# Editing a minibinder against an archaeal NAD(P)H dehydrogenase

The starting design is a 64-residue minibinder that rests two helices and a loop against an archaeal NAD(P)H dehydrogenase (quinone). Every structure and outcome here is computed, and none has been measured.

Target sequence: MAKKLAIIYGTGFGNTGLMAKAIEEGARDSGLDVLIKKVDEATPADVENADAIEIGLATYKGAGMPSVIKYVESLAKVPLKNKVGTAFGSYGWSGEGPIFITKVLSSYGMSVIEPPLRIKRIPEEEGLEECRTLGRLLAEKLKK

Starting binder: QEDYYANMSPEEQQDYIFLARILARHQKKKGNKKYKKLRRLRKKAKKDPENFPELFEYMRKLLQ

A model of the two together, with the target as the first chain:
């Protein structure tokens, strides 16, 4: 059976959404079954059956970071110990959001990939390729 | 350093202040007394933006 990746993300200007779609592309190209949802449409159940989780958050003025933080808080009761993943996102000024979220996910028992992938402002082609590479990496880690 | 925090938007600071609440809950659940200082620094930062750098640097230390 194909391994499953859940990508749950919040975005303001769309940049974190572009990253999420590039991660999805790399993961699907490497044989993963991918669920991708905006955070406002997601529930903890969406990641319960996933083998890998990617949490995307934008750290811009008005970018909806509180919604992503609330979603991550809701995962405290989900068994994450057998899952891999990390946070990711684009940022304007401070890029620490994904770092803190990754540590929270690790504290819930998830096997985290560090450092989280962070791109300042607009992901250009090199940045999108890094996102595709992350998707491929997740597929490789799940083959074991 | 001062320029870093001065350039951080009030909305970004509020987001990190909100995150600090979740970090404090996690520290308390682990039995780590450091949650008390985190809560105190969070309250100070909520009252006065000048206190935000002390909170944020402490948050970074808790992740080490």
């Amino acid at each position: 059976m194909a391994k499953k990746l859940a990508i749950i993300y919040g975005t303001g200007f769309g940049n974190t959404g572009l990253m999420a779609k590039a991660i999805e592309e790399g993961a699907r190209d490497s044989g993963l079954d991918v669920l991708i949802k905006k955070v406002d449409e997601a529930t903890p159940a969406d990641v319960e059956n996933a083998d890998a989780i990617e949490i995307g958050l934008a750290t811009y003025k008005g970018a909806g970071m509180p919604s992503v933080i609330k979603y991550v808080e809701s995962l405290a009761k989900v068994p994450l110990k057998n899952k891999v993943g990390t946070a990711f996102g684009s940022y304007g000024w401070s890029g620490e959001g994904p770092i803190f979220i990754t540590k929270v996910l690790s504290s819930y028992g998830m096997s985290v990939i560090e450092p989280p992938l962070r791109i300042k402002r607009i992901p250009e082609e090199e940045g999108l390729e890094e996102c595709r590479t992350l998707g491929r990496l997740l597929a490789e880690k799940l083959k074991k | 350093q001062e320029d870093y925090y001065a350039n951080m938007s009030p909305e970004e600071q509020q987001d990190y202040i909100f995150l600090a609440r979740i970090l404090a809950r996690h520290q308390k659940k682990k039995g780590n007394k450091k949650y008390k200082k985190l809560r105190r620094l969070r309250k100070k930062a909520k009252k006065d933006p000048e206190n935000f750098p002390e909170l944020f640097e402490y948050m970074r230390k808790l992740l080490q």

The binder's first helix lays Y16, F18, L19 and I22 across a surface that includes target M65, P66, I69 and F100, while its R21 and R25 form salt bridges with target E73. Its third helix also covers target F100 and pairs R60 with target E96. In the binder's opening loop, Y4, N7 and M8 gather around target W93.

Each trial is compared with the baseline, the best design so far.

## Trial 1: L63A

Does L63A compromise binding?

Prediction: No, it strengthens it.

On the third helix, leucine rests against target F100 and K103. Alanine keeps both contacts and adds a hydrogen bond from its backbone to K103, perhaps because a smaller side chain lets the helix settle closer. L63A joins the baseline.

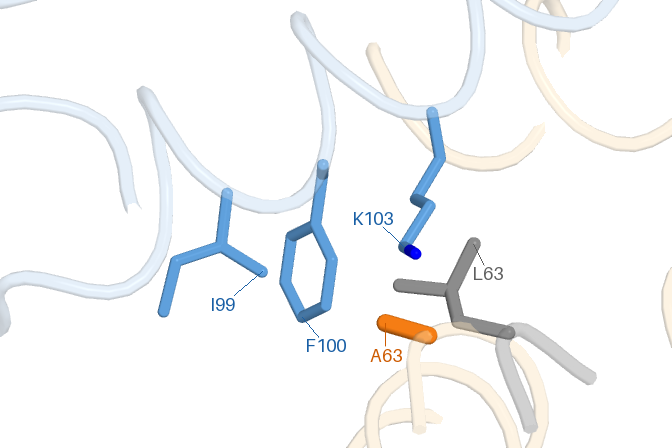
L63A near target I99, F100 and K103, with the old side chain gray, the new one orange and target residues blue. Each close-up shows one of several predicted models, with close polar atoms joined by dashes; some don't hold up in repeat predictions, and the text doesn't count them.

## Trial 2: Y4K

Does Y4K help or hurt?

Prediction: It hurts badly.

The loop's tyrosine lies against target W93, hydrogen-bonds to it through the backbone and also bonds to target E96. Lysine only grazes W93, and binder E12 loses its hydrogen bonds to target S94. A positive charge seems a poor substitute for the ring, even near a glutamate.

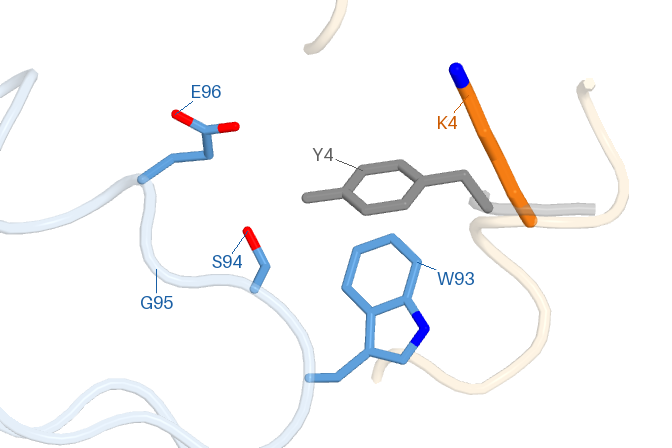
Y4K beside target W93, S94, G95 and E96.

## Trial 3: L19D

Is L19D likely to harm binding?

Prediction: Yes, and severely.

Leucine reaches from the first helix into a hydrophobic patch of target I69, F100 and I101. With aspartate, the binder cannot be placed reliably. Burying a charge among nonpolar groups is the probable cost.

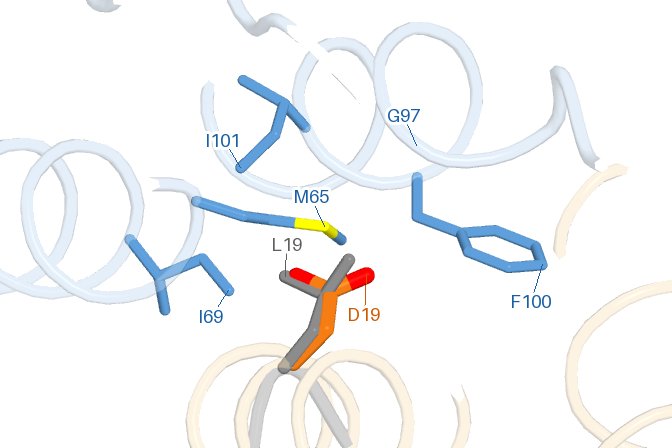
L19D laid onto the baseline pose, near target I69, F100 and I101.

## Trial 4: F18W

Can I order F18W without worrying about losing binding?

Prediction: Yes, binding should improve.

Tryptophan keeps phenylalanine's contacts with target P66, I69 and K70 and adds a hydrogen bond to target E73. Its broader ring and NH group plausibly suit a spot where nonpolar surface borders an acidic residue. F18W is carried forward.

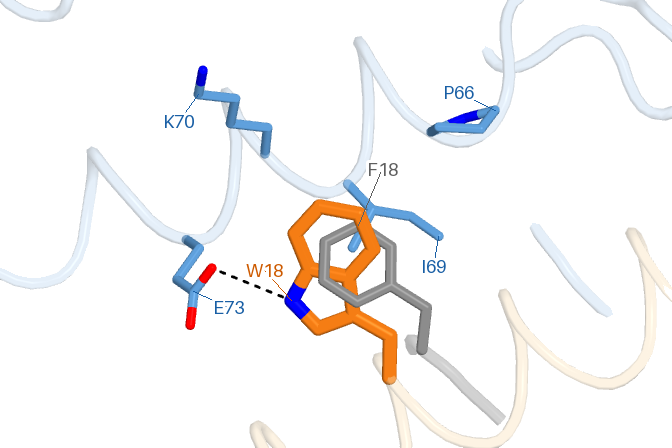
F18W against target P66, I69, K70 and E73.

## Trial 5: Y16P

Does the Y16P variant hold the target more tightly?

Prediction: Seemingly not; its grip loosens drastically.

Tyrosine spans target M65, S94, E96, G97 and F100, hydrogen-bonding to S94 and the G97 backbone. The proline variant has no trustworthy pose. Proline lacks the aromatic ring and hydroxyl, and may also distort the first helix.

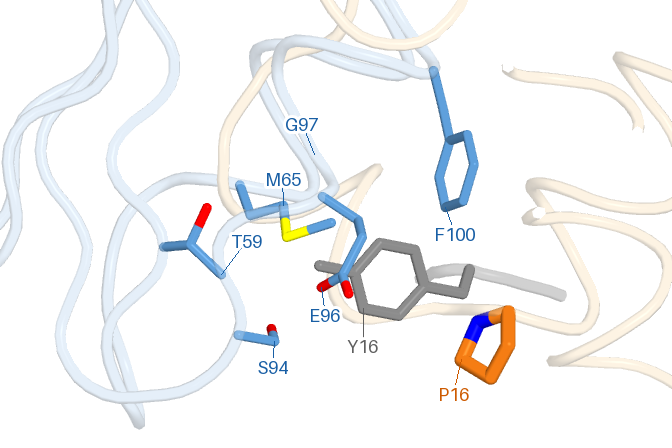
Y16P laid onto the baseline pose, near target M65, S94, E96, G97 and F100.

## Trial 6: N7K

Does N7K retain less affinity than the baseline?

Prediction: Yes, it retains less.

Both asparagine and lysine touch target W93 from the loop, so that contact explains little. Binder E12 loses a hydrogen bond to the backbone of target S94, which may reflect a local shift.

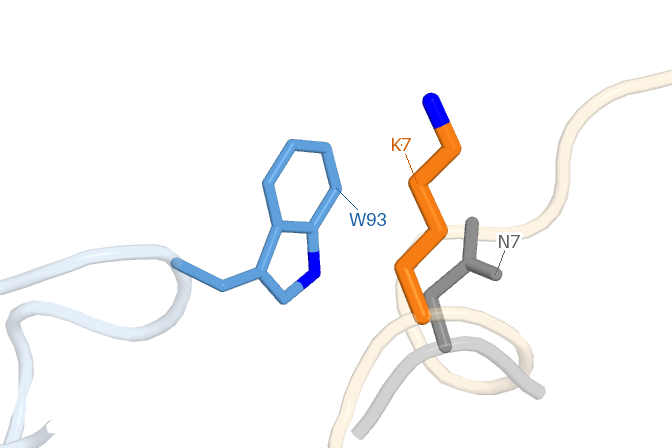
N7K next to target W93.

## Trial 7: M8I/L19I

Does M8I/L19I compromise binding?

Prediction: No, binding gets stronger.

In the loop, methionine only brushes target W93 and S94, whereas isoleucine settles against S94. At binder position 19, isoleucine keeps leucine's hold on target I69, F100 and I101. Binder Y4 gains contact with target E96, though E12 loses its bond to the target backbone. A snugger fit may explain the gain, but neither edit can be credited alone. Both enter the baseline.

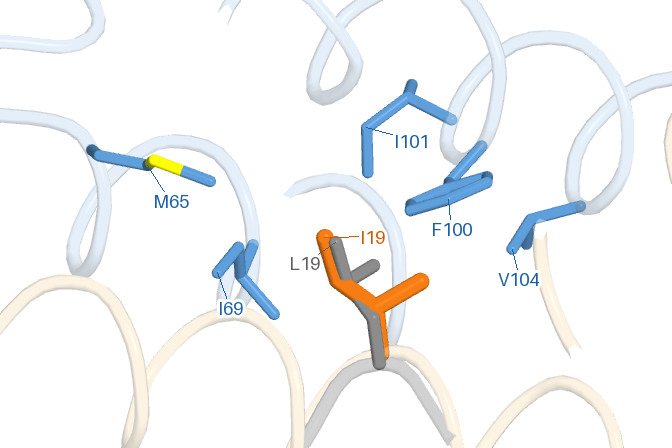
L19I among target M65, I69, F100, I101 and V104.

## Trial 8: L23V/K30M

Does L23V/K30M help or hurt?

Prediction: It hurts a great deal.

Further along the first helix, L23 leans on target K103 and V104, while K30 hardly reaches target S107. The variant yields no dependable pose. Shortening the better-engaged residue is a plausible cause, but the edits are not tested separately.

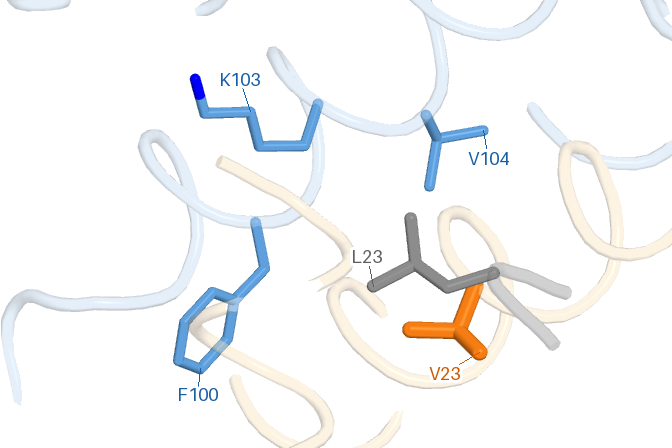
L23V laid onto the baseline pose, near target F100, K103 and V104.

## Trial 9: E12Q/R60L

Is E12Q/R60L likely to be harmful?

Prediction: Yes, it likely weakens binding.

Binder E12 touches target T59 and hydrogen-bonds to S94, whereas glutamine merely skims target T59 and Y60. On the third helix, leucine keeps arginine's contact with target F100 but forfeits the salt bridge to E96. Binder Y4 also lets go of target W93. Either lost charge could contribute.

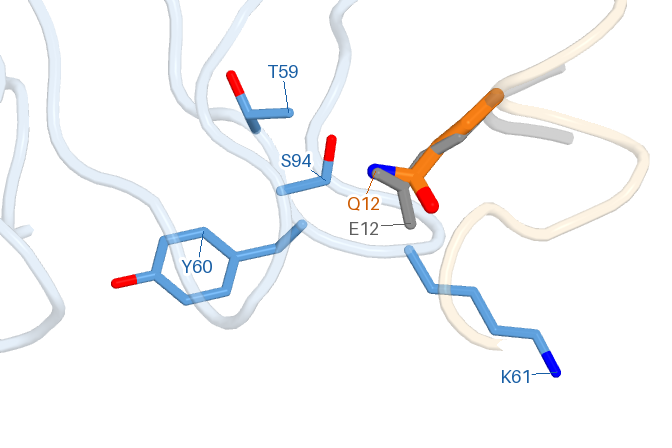
E12Q near target T59, Y60, K61 and S94.

## Trial 10: Y4L

Can I order Y4L without risking binding?

Prediction: No, binding likely drops.

Tyrosine now nestles against target W93, S94 and E96, while leucine makes no consistent contact. Hydrophobicity alone appears insufficient to anchor the loop.

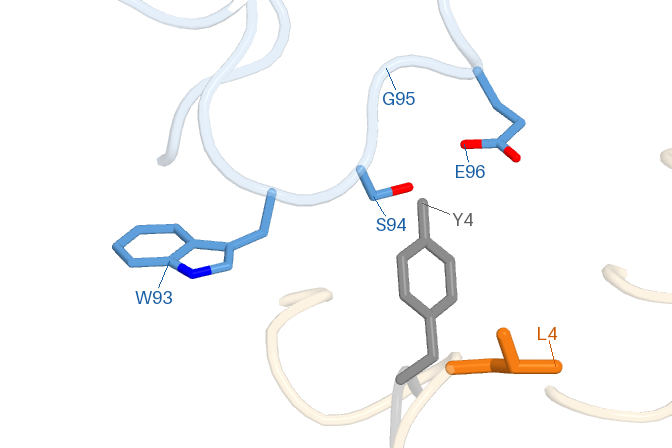
Y4L beside target W93, S94, G95 and E96.

## Trial 11: Y4I

Does the Y4I variant grip the target more tightly?

Prediction: Seemingly not; its hold weakens.

Isoleucine makes only glancing contact with target W93 and keeps none of tyrosine's hydrogen bonds. Together with lysine and leucine, this suggests that the site favors a flat ring with a polar tip.

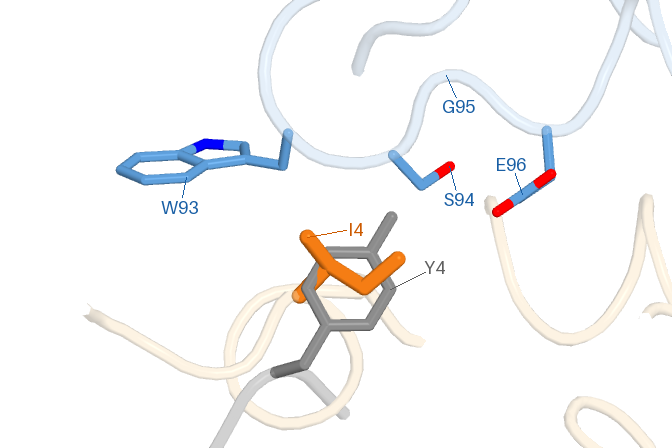
Y4I beside target W93, S94, G95 and E96.

## Trial 12: I22V/R25M

Does I22V/R25M keep less affinity than the baseline?

Prediction: Yes, it keeps less.

On the first helix, valine retains isoleucine's contacts with target E73 and V104 and adds I69 and V72. Methionine still touches target E73 but cannot form arginine's salt bridge. The lost charge pair may outweigh the added packing, although this trial cannot separate the edits.

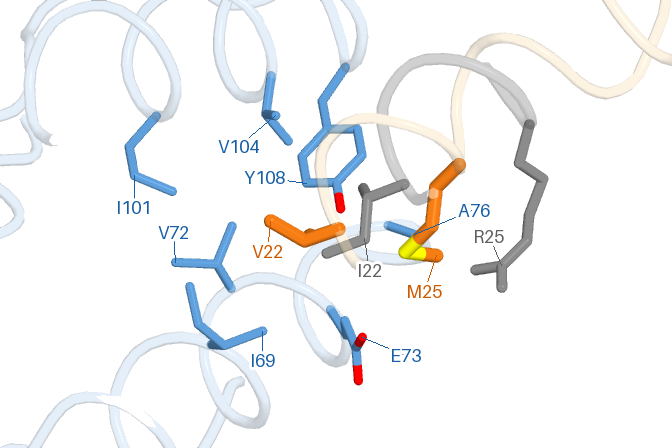
I22V/R25M near target I69, V72, E73 and V104.

## Trial 13: I8A

Does I8A compromise binding?

Prediction: Yes, binding suffers.

Alanine touches target W93 in place of isoleucine's partner, S94. Nearby, binder Y4 loses target E96 and binder N7 loses W93. The larger side chain may help hold its loop neighbors in position.

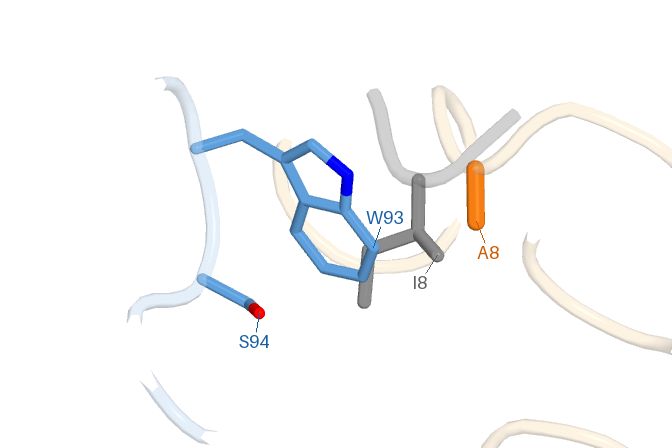
I8A beside target W93 and S94.

## Trial 14: W18F

Does W18F help or hurt?

Prediction: It hurts.

Phenylalanine keeps target I69 and K70 but gives up the contact with P66 and the hydrogen bond to E73. This mirrors trial 4, supporting tryptophan in a second sequence background.

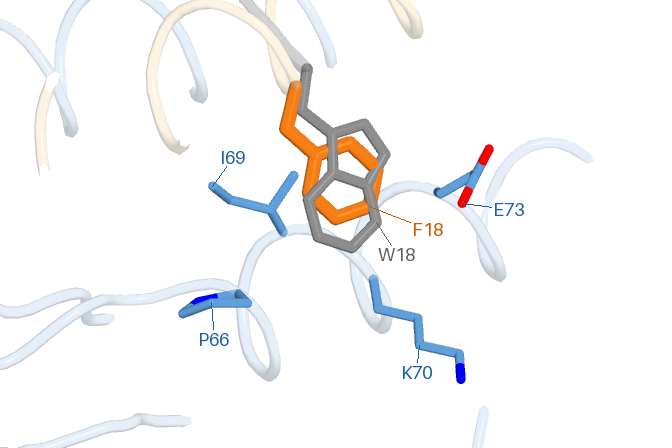
W18F with target P66, I69, K70 and E73.

## Trial 15: R60V

Is R60V likely to damage binding?

Prediction: Yes, it is likely harmful.

Arginine lies against target F100 and forms a salt bridge with E96. Valine, short and uncharged, scarcely reaches F100, and binder Y4 also loses its hold on E96. With binder E12 unchanged this time, R60 appears to matter in its own right.

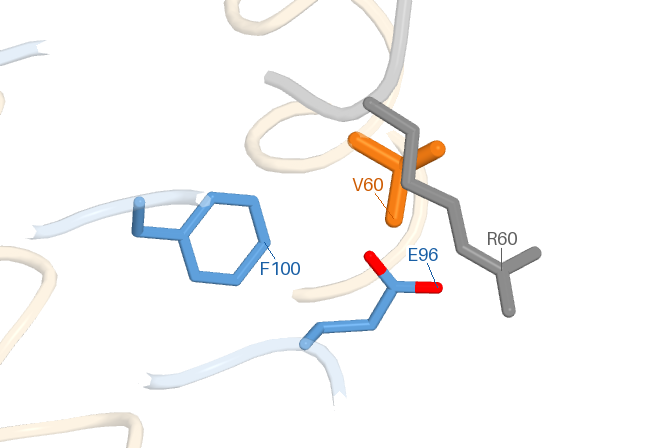
R60V near target E96 and F100.

## Trial 16: A63K

Can I order A63K and expect to keep binding intact?

Prediction: No, binding probably falls.

Alanine sits against target F100 and K103, but lysine finds no lasting partner. Binder L62 and Q64 contact K103 instead. Extra length, or repulsion between the two lysines, may displace the helix end.

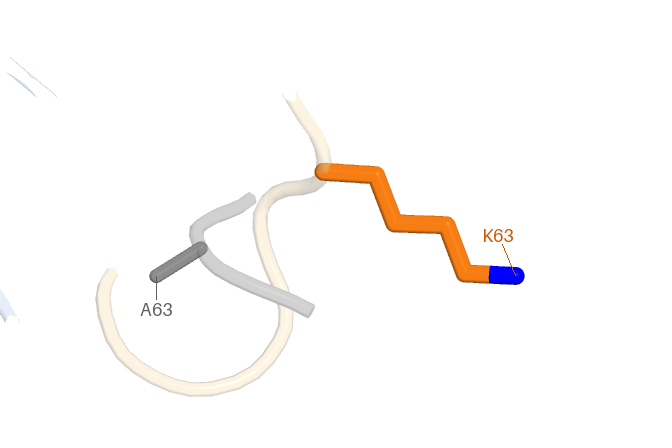
A63K with the old binder laid onto the new pose and no target residue close enough to draw.

## Trial 17: N7K/W18F

Does the N7K/W18F variant hold on more tightly?

Prediction: Apparently not; its grip slackens.

Lysine still meets target W93, and phenylalanine still covers target P66, I69 and K70, but tryptophan's hydrogen bond to E73 is gone. Each edit is unfavorable alone, and pairing them offers no rescue.

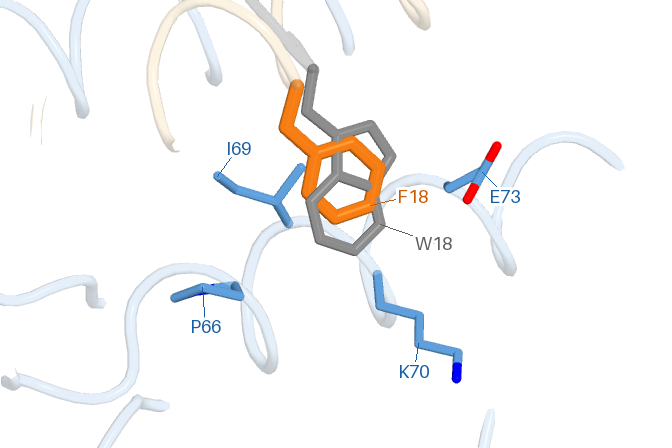
W18F beside target P66, I69, K70 and E73.

## Trial 18: D15K

Does D15K retain less affinity than the baseline?

Prediction: Yes, far less.

On the first helix, aspartate fits against target M65, P66 and I69. Lysine keeps M65 but turns toward target T59, hydrogen-bonding to the backbones of A58 and G62. Binder Y4 and E12 lose their respective bonds to target E96 and S94. The new contacts seem to come at the price of rearranging the surrounding interface.

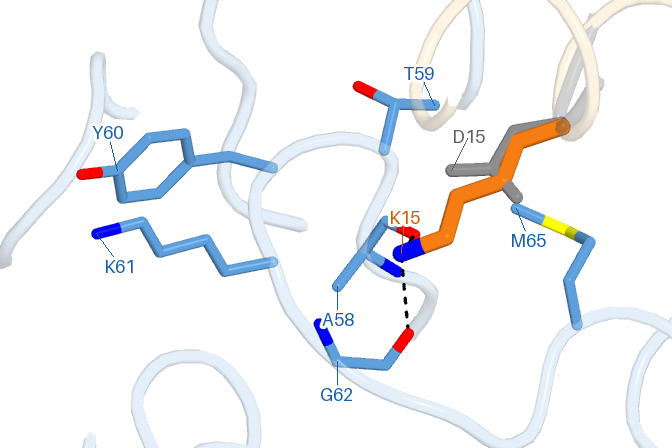
D15K with the old binder laid onto the new pose, near target A58, T59, G62 and M65.

## Trial 19: A63W

Does A63W compromise binding?

Prediction: Yes, heavily.

Tryptophan touches target K103 but loses alanine's backbone hydrogen bond to it, along with the contact with target F100. Leucine, lysine and tryptophan all trail alanine here, suggesting that space is limited.

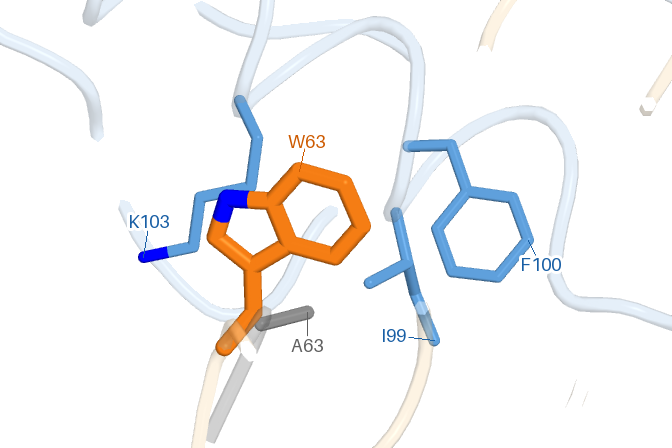
A63W near target I99, F100 and K103.

## The best design: M8I/F18W/L19I/L63A

The baseline set in trial 7 is the best overall. It is predicted to bind far better than the start, with a confidently modelled interface.

Final binder: QEDYYANISPEEQQDYIWIARILARHQKKKGNKKYKKLRRLRKKAKKDPENFPELFEYMRKLAQ

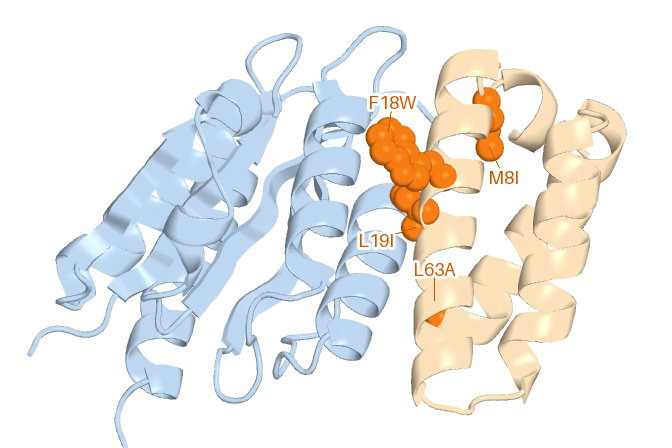
The final complex, with the target pale blue, the binder pale orange and side chains that differ from the start as orange spheres.

## What this target wants from a binder

The predictions favor a nonpolar core over target I69, F100, I101 and V104, supplied by binder I19, I22 and L23. Aromatic residues that can also hydrogen-bond flank it: binder Y16 at target S94 and G97, and W18 at target E73. In the loop, tyrosine is preferred at position 4 against target W93 and E96, supported by N7 and I8.

Around that core, the predictions favor arginine facing the target's glutamates, most clearly binder R60 at target E96. The cases for binder R25, E12 and L23 rest on paired edits and are less certain. Binder position 15 does much better with aspartate than lysine, and position 63 with a small alanine that lets its backbone approach target K103.

The changes predicted to cost binding, and so to avoid, include a charge at binder position 19, proline at 16, bulk at 63, and loss of the ring at 4.